Mutating an antibody Fv against the bacterial RGI00060 protein

The target was a protein, or possibly one domain of it, encoded by extrachromosomal DNA RGI00060 from an uncultured bacterium.

Target sequence: MENNSFNYEIVEHIGTLKQAGNITTELNIISFNGGEPKYDLRKWDKPANRMYKGISLSKEEIKTLKDLLNEIKL

Starting Fv: VH: EVQLVQSGAEVKKPGESLKISCKGSGYKISRYPPGWVRQMPGEGLEWLGIIITYYSETKYSPSFQGQVTISVDKSINTAYLHWSSLKASDTAMYFCARATIRISGGDIAFYIKNPWGQGTLVTVSS VL: EIQMTQSPSTLSASVGDRVTITCRASQSVSNWLAWYQQKPGKAPKLLIYKASSLESGVPSRFSASGSGTEFTLTISGLQPDDFATYYCQQEYYSDVAFGQGTKVEIK

A model of the two together, with the target as the first chain:
Amino acid sequence: MENNSFNYEIVEHIGTLKQAGNITTELNIISFNGGEPKYDLRKWDKPANRMYKGISLSKEEIKTLKDLLNEIKL
Amino acid sequence: EVQLVQSGAEVKKPGESLKISCKGSGYKISRYPPGWVRQMPGEGLEWLGIIITYYSETKYSPSFQGQVTISVDKSINTAYLHWSSLKASDTAMYFCARATIRISGGDIAFYIKNPWGQGTLVTVSS
Amino acid sequence: EIQMTQSPSTLSASVGDRVTITCRASQSVSNWLAWYQQKPGKAPKLLIYKASSLESGVPSRFSASGSGTEFTLTISGLQPDDFATYYCQQEYYSDVAFGQGTKVEIK
């Protein structure tokens, strides 16, 4: 009954923002523990495929981030 | 409009090489790994394996390890299944399919999604 | 090695019938089970994922339930388009395994 295993599904790999040696910065859509898929901006340790620091964003948050990014000049 | 379009039917003899293709349309296979499924005449579905494009890693079903090669050319959005030497027992329908992966405690499992390719019939006879 | 066993292997039914297909796993797959429909000469199509969730575009006459080792797919009010072969498939272990299939034929 109680599920203690952490799991995640990479629902979509949107892209890699940067690779620095074994560390990648990636944007994915991830479902954690069977939950609602969220956008996930996160560093990863390749080849171990280990999650590092990151943030999961709701669809609404990523939409707002998209609008904010479109307003700045890079 | 998301599609996987496979190469046409093949008739080959034992010992010949063959590479069949699966081209993605409306999406990038770098975003969703393509997997392969075999169906022998009159039989059910068998998993062959998958190339996890964003991990640069191929995972084969143990039953098929060493018998086929799965590869991808991201520049033309195409996955391949390759035999260096065909056997009569390779006669089957071969499907590719869009997939996702799940990680739990370091173990990887595969979810086969839609769409699937239309299938490529490979006939190997002497 | 996990084995997936479907029953029945063949099922004869009429339009409008309720049909039920059973899938048994040799060991628990939790709720990580999918159902596919395949028509002759065509690729399989995903119908159900995570034991009971309908894939987008799948008619509501399809439903599924189960967890652990026992799973069912039910078609309520069978339509001509539903005569096909149905496969279950576990997604819990890395070695993907399909059931042997259940052919639903017109009576």

The site centred on the target strand from Tyr8 to His13, where acidic Glu9 and Glu12 lie among hydrophobic and aromatic side chains. Numbering is sequential along each chain and follows no antibody scheme. Every structure and binding outcome here was computed, and none was measured.

In the starting model, heavy-chain Ile101 and Ile103 in CDR-H3 paired their backbones with target Ile10 and Tyr8, while heavy-chain Thr100, Arg102, Tyr111 and Lys113 gathered around target Glu9. Heavy-chain Arg31 and Tyr32 met target Glu12, and heavy-chain Tyr54 lay against target Ile10 and His13. Each design was made from the best one so far, called the incumbent, and compared with it.

1. Light-chain K50T gave a predicted affinity about level with that of the starting Fv. Lys50, in CDR-L2, had hydrogen-bonded to the backbone of target Gly34, whereas the shorter threonine found no lasting partner. That bond apparently contributed little, and the starting Fv remained the incumbent.

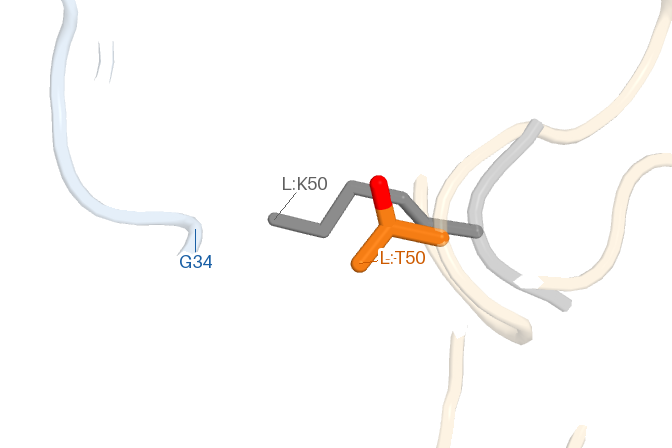
Light-chain K50T near target Gly34, with the old side chain gray, the new one orange and target residues blue. Dashes in these pictures mark polar contacts in a single prediction; a bond that most other predictions lack is treated as absent in the text.

2. For heavy-chain I103T, modelled binding was weaker than the incumbent's. Ile103 had rested against target Tyr8 as well as pairing with its backbone, and the threonine variant could not be placed reliably. Threonine offers the same backbone groups but less nonpolar surface, so the pairing probably depended on hydrophobic support.

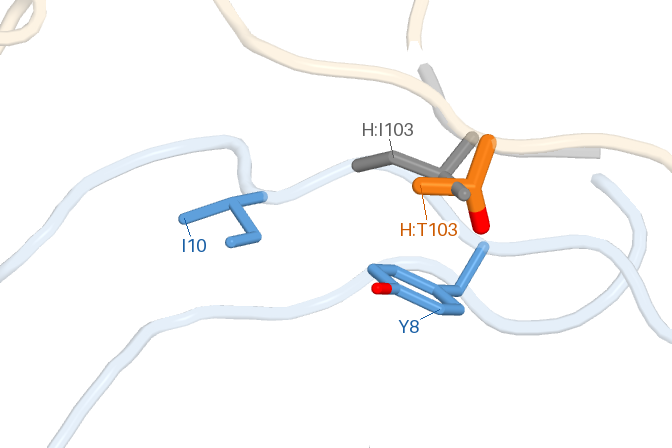
Heavy-chain I103T beside target Tyr8 and Ile10.

3. Heavy-chain Y111R was computed to bind more tightly. The CDR-H3 tyrosine had only leaned on target Glu9, while arginine formed a salt bridge with it, and heavy-chain Lys113 gave up its own. Arginine's broad, charged guanidinium group may have been the better-placed partner for that carboxylate. This design became the incumbent.

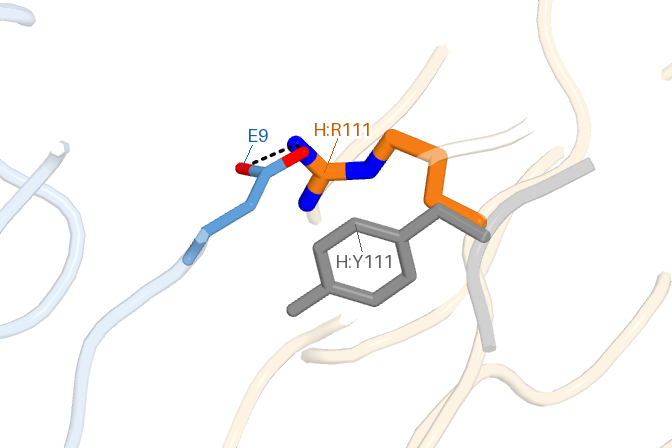
Heavy-chain Y111R beside target Glu9.

4. Heavy-chain G106T/light-chain Y92N gave a predicted gain in affinity. In CDR-L3, Tyr92 had grazed target Met1 and Glu2, whereas Asn92 hydrogen-bonded to the Met1 backbone. Heavy-chain position 106 had no persistent contact before or after, but nearby Ser104 gained a hydrogen bond to the backbone of target Phe6. Replacing a flexible glycine may have steadied CDR-H3, although the credit could not be divided between the mutations. Both were carried forward.

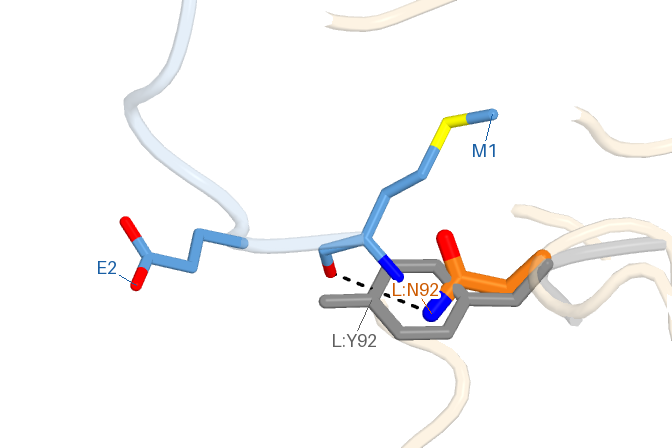
Light-chain Y92N beside target Met1 and Glu2.

5. For heavy-chain Y54F, modelled binding was on par with the incumbent's. Phenylalanine covered target Ile10 and His13 as the CDR-H2 tyrosine had, suggesting that the hydroxyl was dispensable. Elsewhere, heavy-chain Tyr32 lost its hydrogen bond to target Glu12 without evident net cost. The incumbent kept its tyrosine.

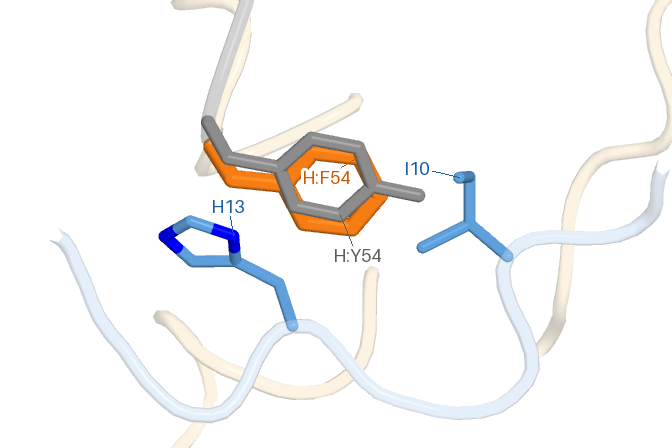
Heavy-chain Y54F beside target Ile10 and His13.

6. Heavy-chain R102E/light-chain K50R was computed to bind far more weakly. Heavy-chain Arg102 had lain across target Met1, Asn7, Tyr8 and Glu9, and light-chain Lys50 had reached the backbone of target Gly34. The variant had no dependable placement. Repulsion between the new glutamate and target Glu9 was a plausible cause, but neither mutation was tried alone. Both were dropped.

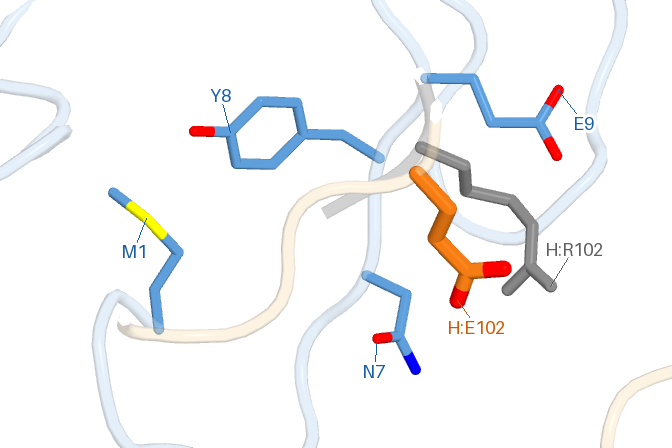
Heavy-chain R102E with target Met1, Asn7, Tyr8 and Glu9.

7. Heavy-chain I101D/D107Y gave a large predicted loss of affinity. In the incumbent's CDR-H3, Ile101 had met target Ile10 through both backbone and side chain, and Asp107 had rested on target Met1. No trustworthy complex emerged for the variant. A carboxylate against hydrophobic Ile10 would probably be costly, though the bulky new tyrosine could also have interfered.

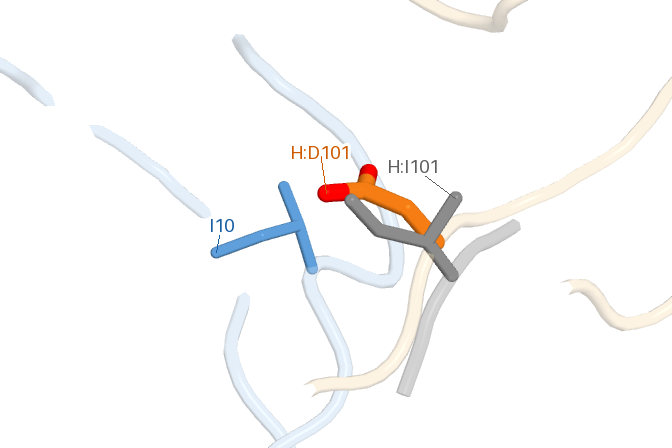
Heavy-chain I101D beside target Ile10.

8. For heavy-chain R31V, modelled binding was far weaker than the incumbent's. Arg31, in CDR-H1, had stretched along target Glu12, His13 and Ile14, forming a salt bridge with the glutamate and hydrogen bonds to the His13 and Ile14 backbone. The variant's position on the target was uncertain. Valine lacks both arginine's reach and its charge, which likely explained the decline.

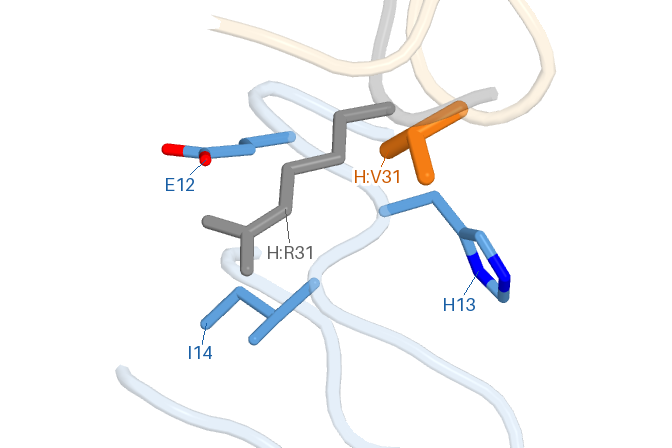
Heavy-chain R31V laid onto the earlier design's pose, with target Glu12, His13 and Ile14.

9. Heavy-chain R31I/I108F was computed to bind far more weakly. Ile108, in CDR-H3, had only brushed target Met1, while replacing Arg31 again took a charged partner from target Glu12. The variant settled into no convincing arrangement. This fitted a need for arginine at heavy-chain position 31, although a penalty from the phenylalanine could not be excluded.

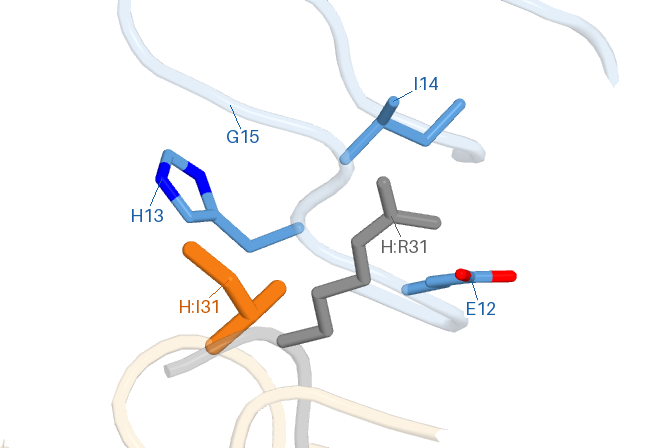
Heavy-chain R31I laid onto the earlier design's pose, with target Glu12, His13, Ile14 and Gly15.

10. Heavy-chain P34V gave a predicted gain in affinity. Neither residue at this CDR-H1 position held a contact with the target. Elsewhere, heavy-chain Tyr55 left target Asn49 to lie against and hydrogen-bond with target Glu26, and heavy-chain Arg31 lost its bond to the backbone of target Ile14. The benefit was presumably indirect, perhaps because lifting proline's backbone constraint let the neighbouring loops resettle. This design became the incumbent.

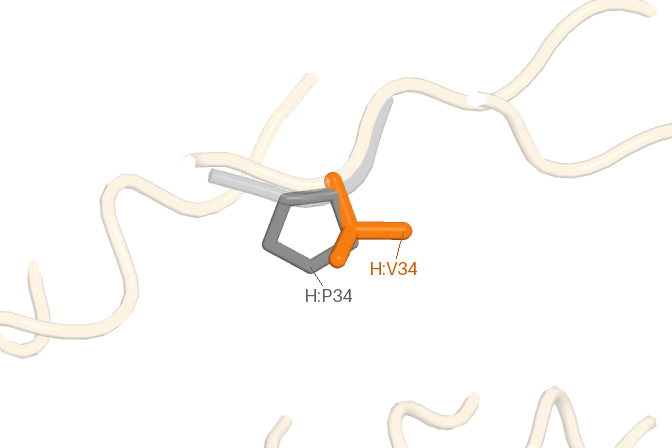
Heavy-chain P34V, with no target residue close enough to be drawn.

11. For light-chain V29I, modelled binding matched the incumbent's closely. Neither valine nor isoleucine at this CDR-L1 position engaged the target consistently, so the extra methylene seemed to be accommodated without consequence. The mutation was not kept.

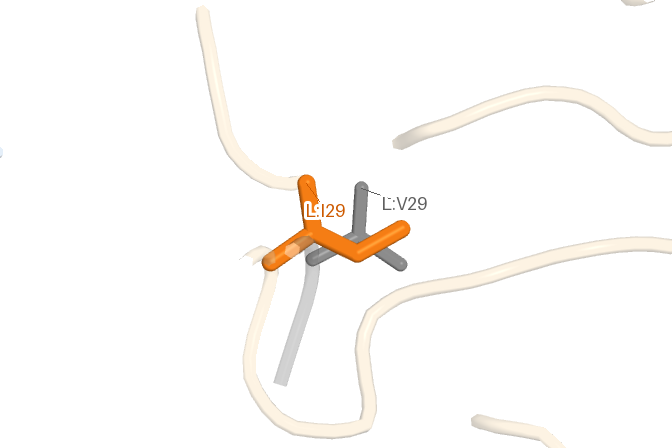
Light-chain V29I, with no target residue near enough to show.

12. Heavy-chain Y54M/D107R was computed to bind far more weakly. Methionine kept the tyrosine's contact with target His13 but lost Ile10. Heavy-chain Asp107 no longer had a stable contact in this incumbent, and arginine made none either. The Fv shifted, and heavy-chain Ser104 parted from target Phe6 and Asn7. Loss of the aromatic ring was a likely contributor, but could not be separated from the charge reversal.

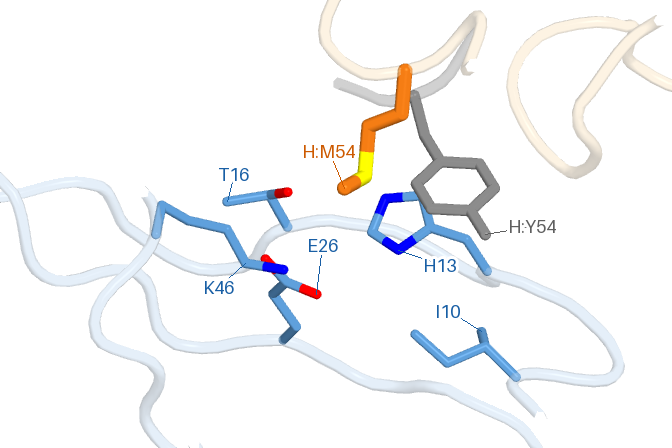
Heavy-chain Y54M with target Ile10, His13, Thr16, Glu26 and Lys46.

13. Heavy-chain Y32K/Y54S gave a large predicted loss of affinity. Tyr32, in CDR-H1, had packed against and hydrogen-bonded to target Glu12. Despite its charge, lysine formed no salt bridge there and bonded instead to the backbone of target Val11. The small serine touched target His13 but no longer Ile10. Removing either ring, or both, could have accounted for the result.

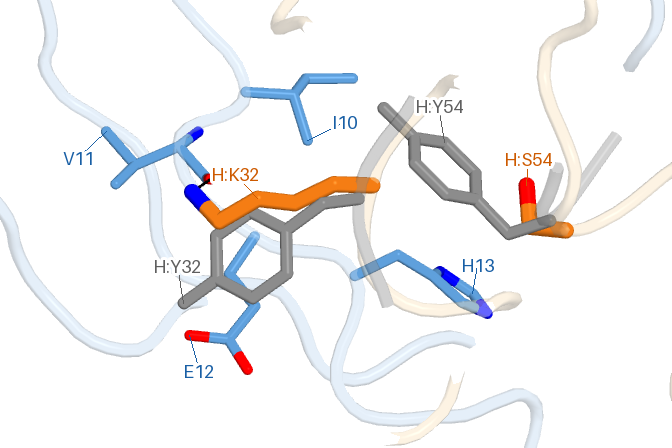
Heavy-chain Y32K/Y54S with target Ile10, Val11, Glu12 and His13.

14. For heavy-chain R31Y, modelled binding was far weaker than the incumbent's. Tyrosine lay along target Glu12, His13 and Ile14 and kept the backbone bond with His13, but the salt bridge was gone. The Fv moved, heavy-chain Ile101 lost its packing against target Ile10, and heavy-chain Ser104 left target Phe6 and Asn7. Bulk apparently could not stand in for positive charge.

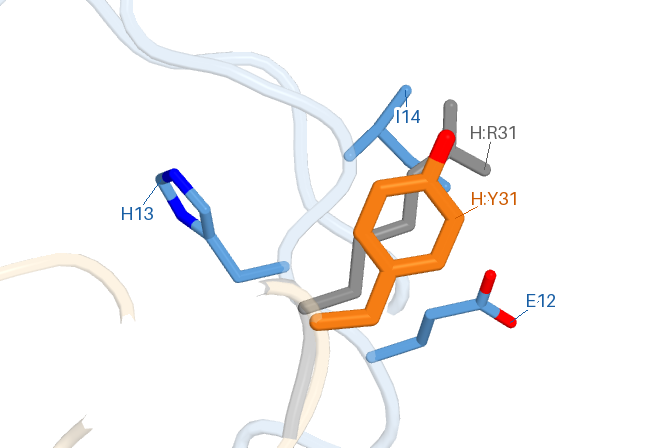
Heavy-chain R31Y beside target Glu12, His13 and Ile14.

15. Heavy-chain Y54L was computed to bind far more weakly. Like methionine and serine, leucine retained target His13 and lost Ile10, this time with no accompanying mutation. Since phenylalanine had been tolerated, spanning these residues seemed to take a flat aromatic ring, beyond simple hydrophobicity.

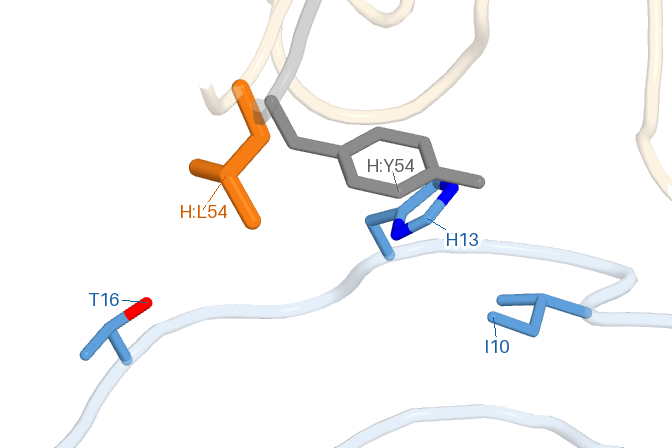
Heavy-chain Y54L with target Ile10, His13 and Thr16.

16. Heavy-chain I101A/light-chain N92Y gave a predicted loss of affinity. Alanine preserved the backbone bond to target Ile10 but not the side-chain packing, and heavy-chain Ser104 lost target Phe6 and Asn7. Light-chain Asn92 had no lasting contact in this incumbent, nor did the restored tyrosine. The contacts pointed toward the shortened side chain, though an indirect effect of the reversion remained possible. The incumbent stood.

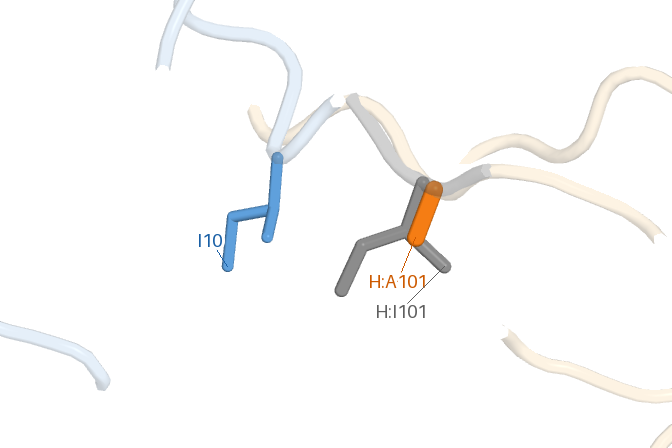
Heavy-chain I101A beside target Ile10.

The best design overall was design 10, carrying heavy-chain P34V/G106T/Y111R and light-chain Y92N. Its predicted binding was far stronger than that of the starting Fv, and its interface was modelled with confidence.

Final Fv: VH: EVQLVQSGAEVKKPGESLKISCKGSGYKISRYPVGWVRQMPGEGLEWLGIIITYYSETKYSPSFQGQVTISVDKSINTAYLHWSSLKASDTAMYFCARATIRISGTDIAFRIKNPWGQGTLVTVSS VL: EIQMTQSPSTLSASVGDRVTITCRASQSVSNWLAWYQQKPGKAPKLLIYKASSLESGVPSRFSASGSGTEFTLTISGLQPDDFATYYCQQENYSDVAFGQGTKVEIK

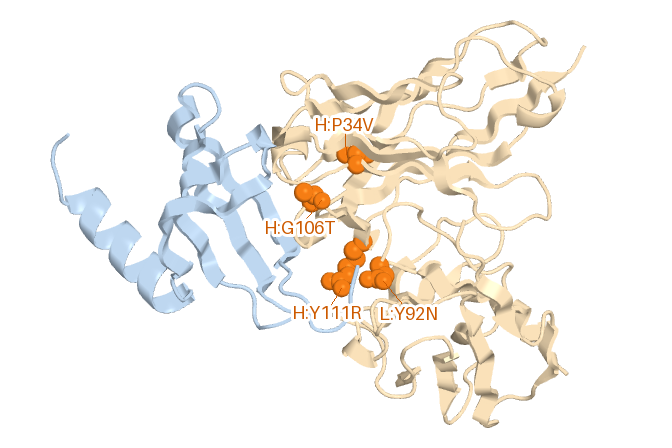
The whole final complex, with the target pale blue, the Fv pale orange and side chains that differ from the start as orange spheres.

The predictions favored a binder that paired its backbone with the target strand and backed that pairing with hydrophobic side chains, here heavy-chain Ile101 on target Ile10 and heavy-chain Ile103 on target Tyr8. They favored arginine at heavy-chain positions 31 and 111, opposite target Glu12 and Glu9 respectively, and tyrosine or phenylalanine at heavy-chain position 54, across target Ile10 and His13.

Around that core, heavy-chain Tyr32, Tyr55, Thr100 and Ser104 supplied hydrogen bonds to target Glu12, Glu26, Glu9 and Phe6, in that order. Heavy-chain Val34 was preferred to proline without holding the target itself, and heavy-chain Thr106 and light-chain Asn92 were supported only as a pair. Light-chain contacts were peripheral, with Ser30 reaching target Asn3 and the replaceable Lys50 reaching target Gly34.

The models argued against an uncharged residue at heavy-chain position 31, a nonaromatic one at 54 and a small polar one at 103. Less certainly, because the evidence came from paired mutations, they also argued against shrinking heavy-chain Ile101, replacing heavy-chain Tyr32 with lysine, or placing an acid at heavy-chain position 101 or 102 beside this already acidic strand.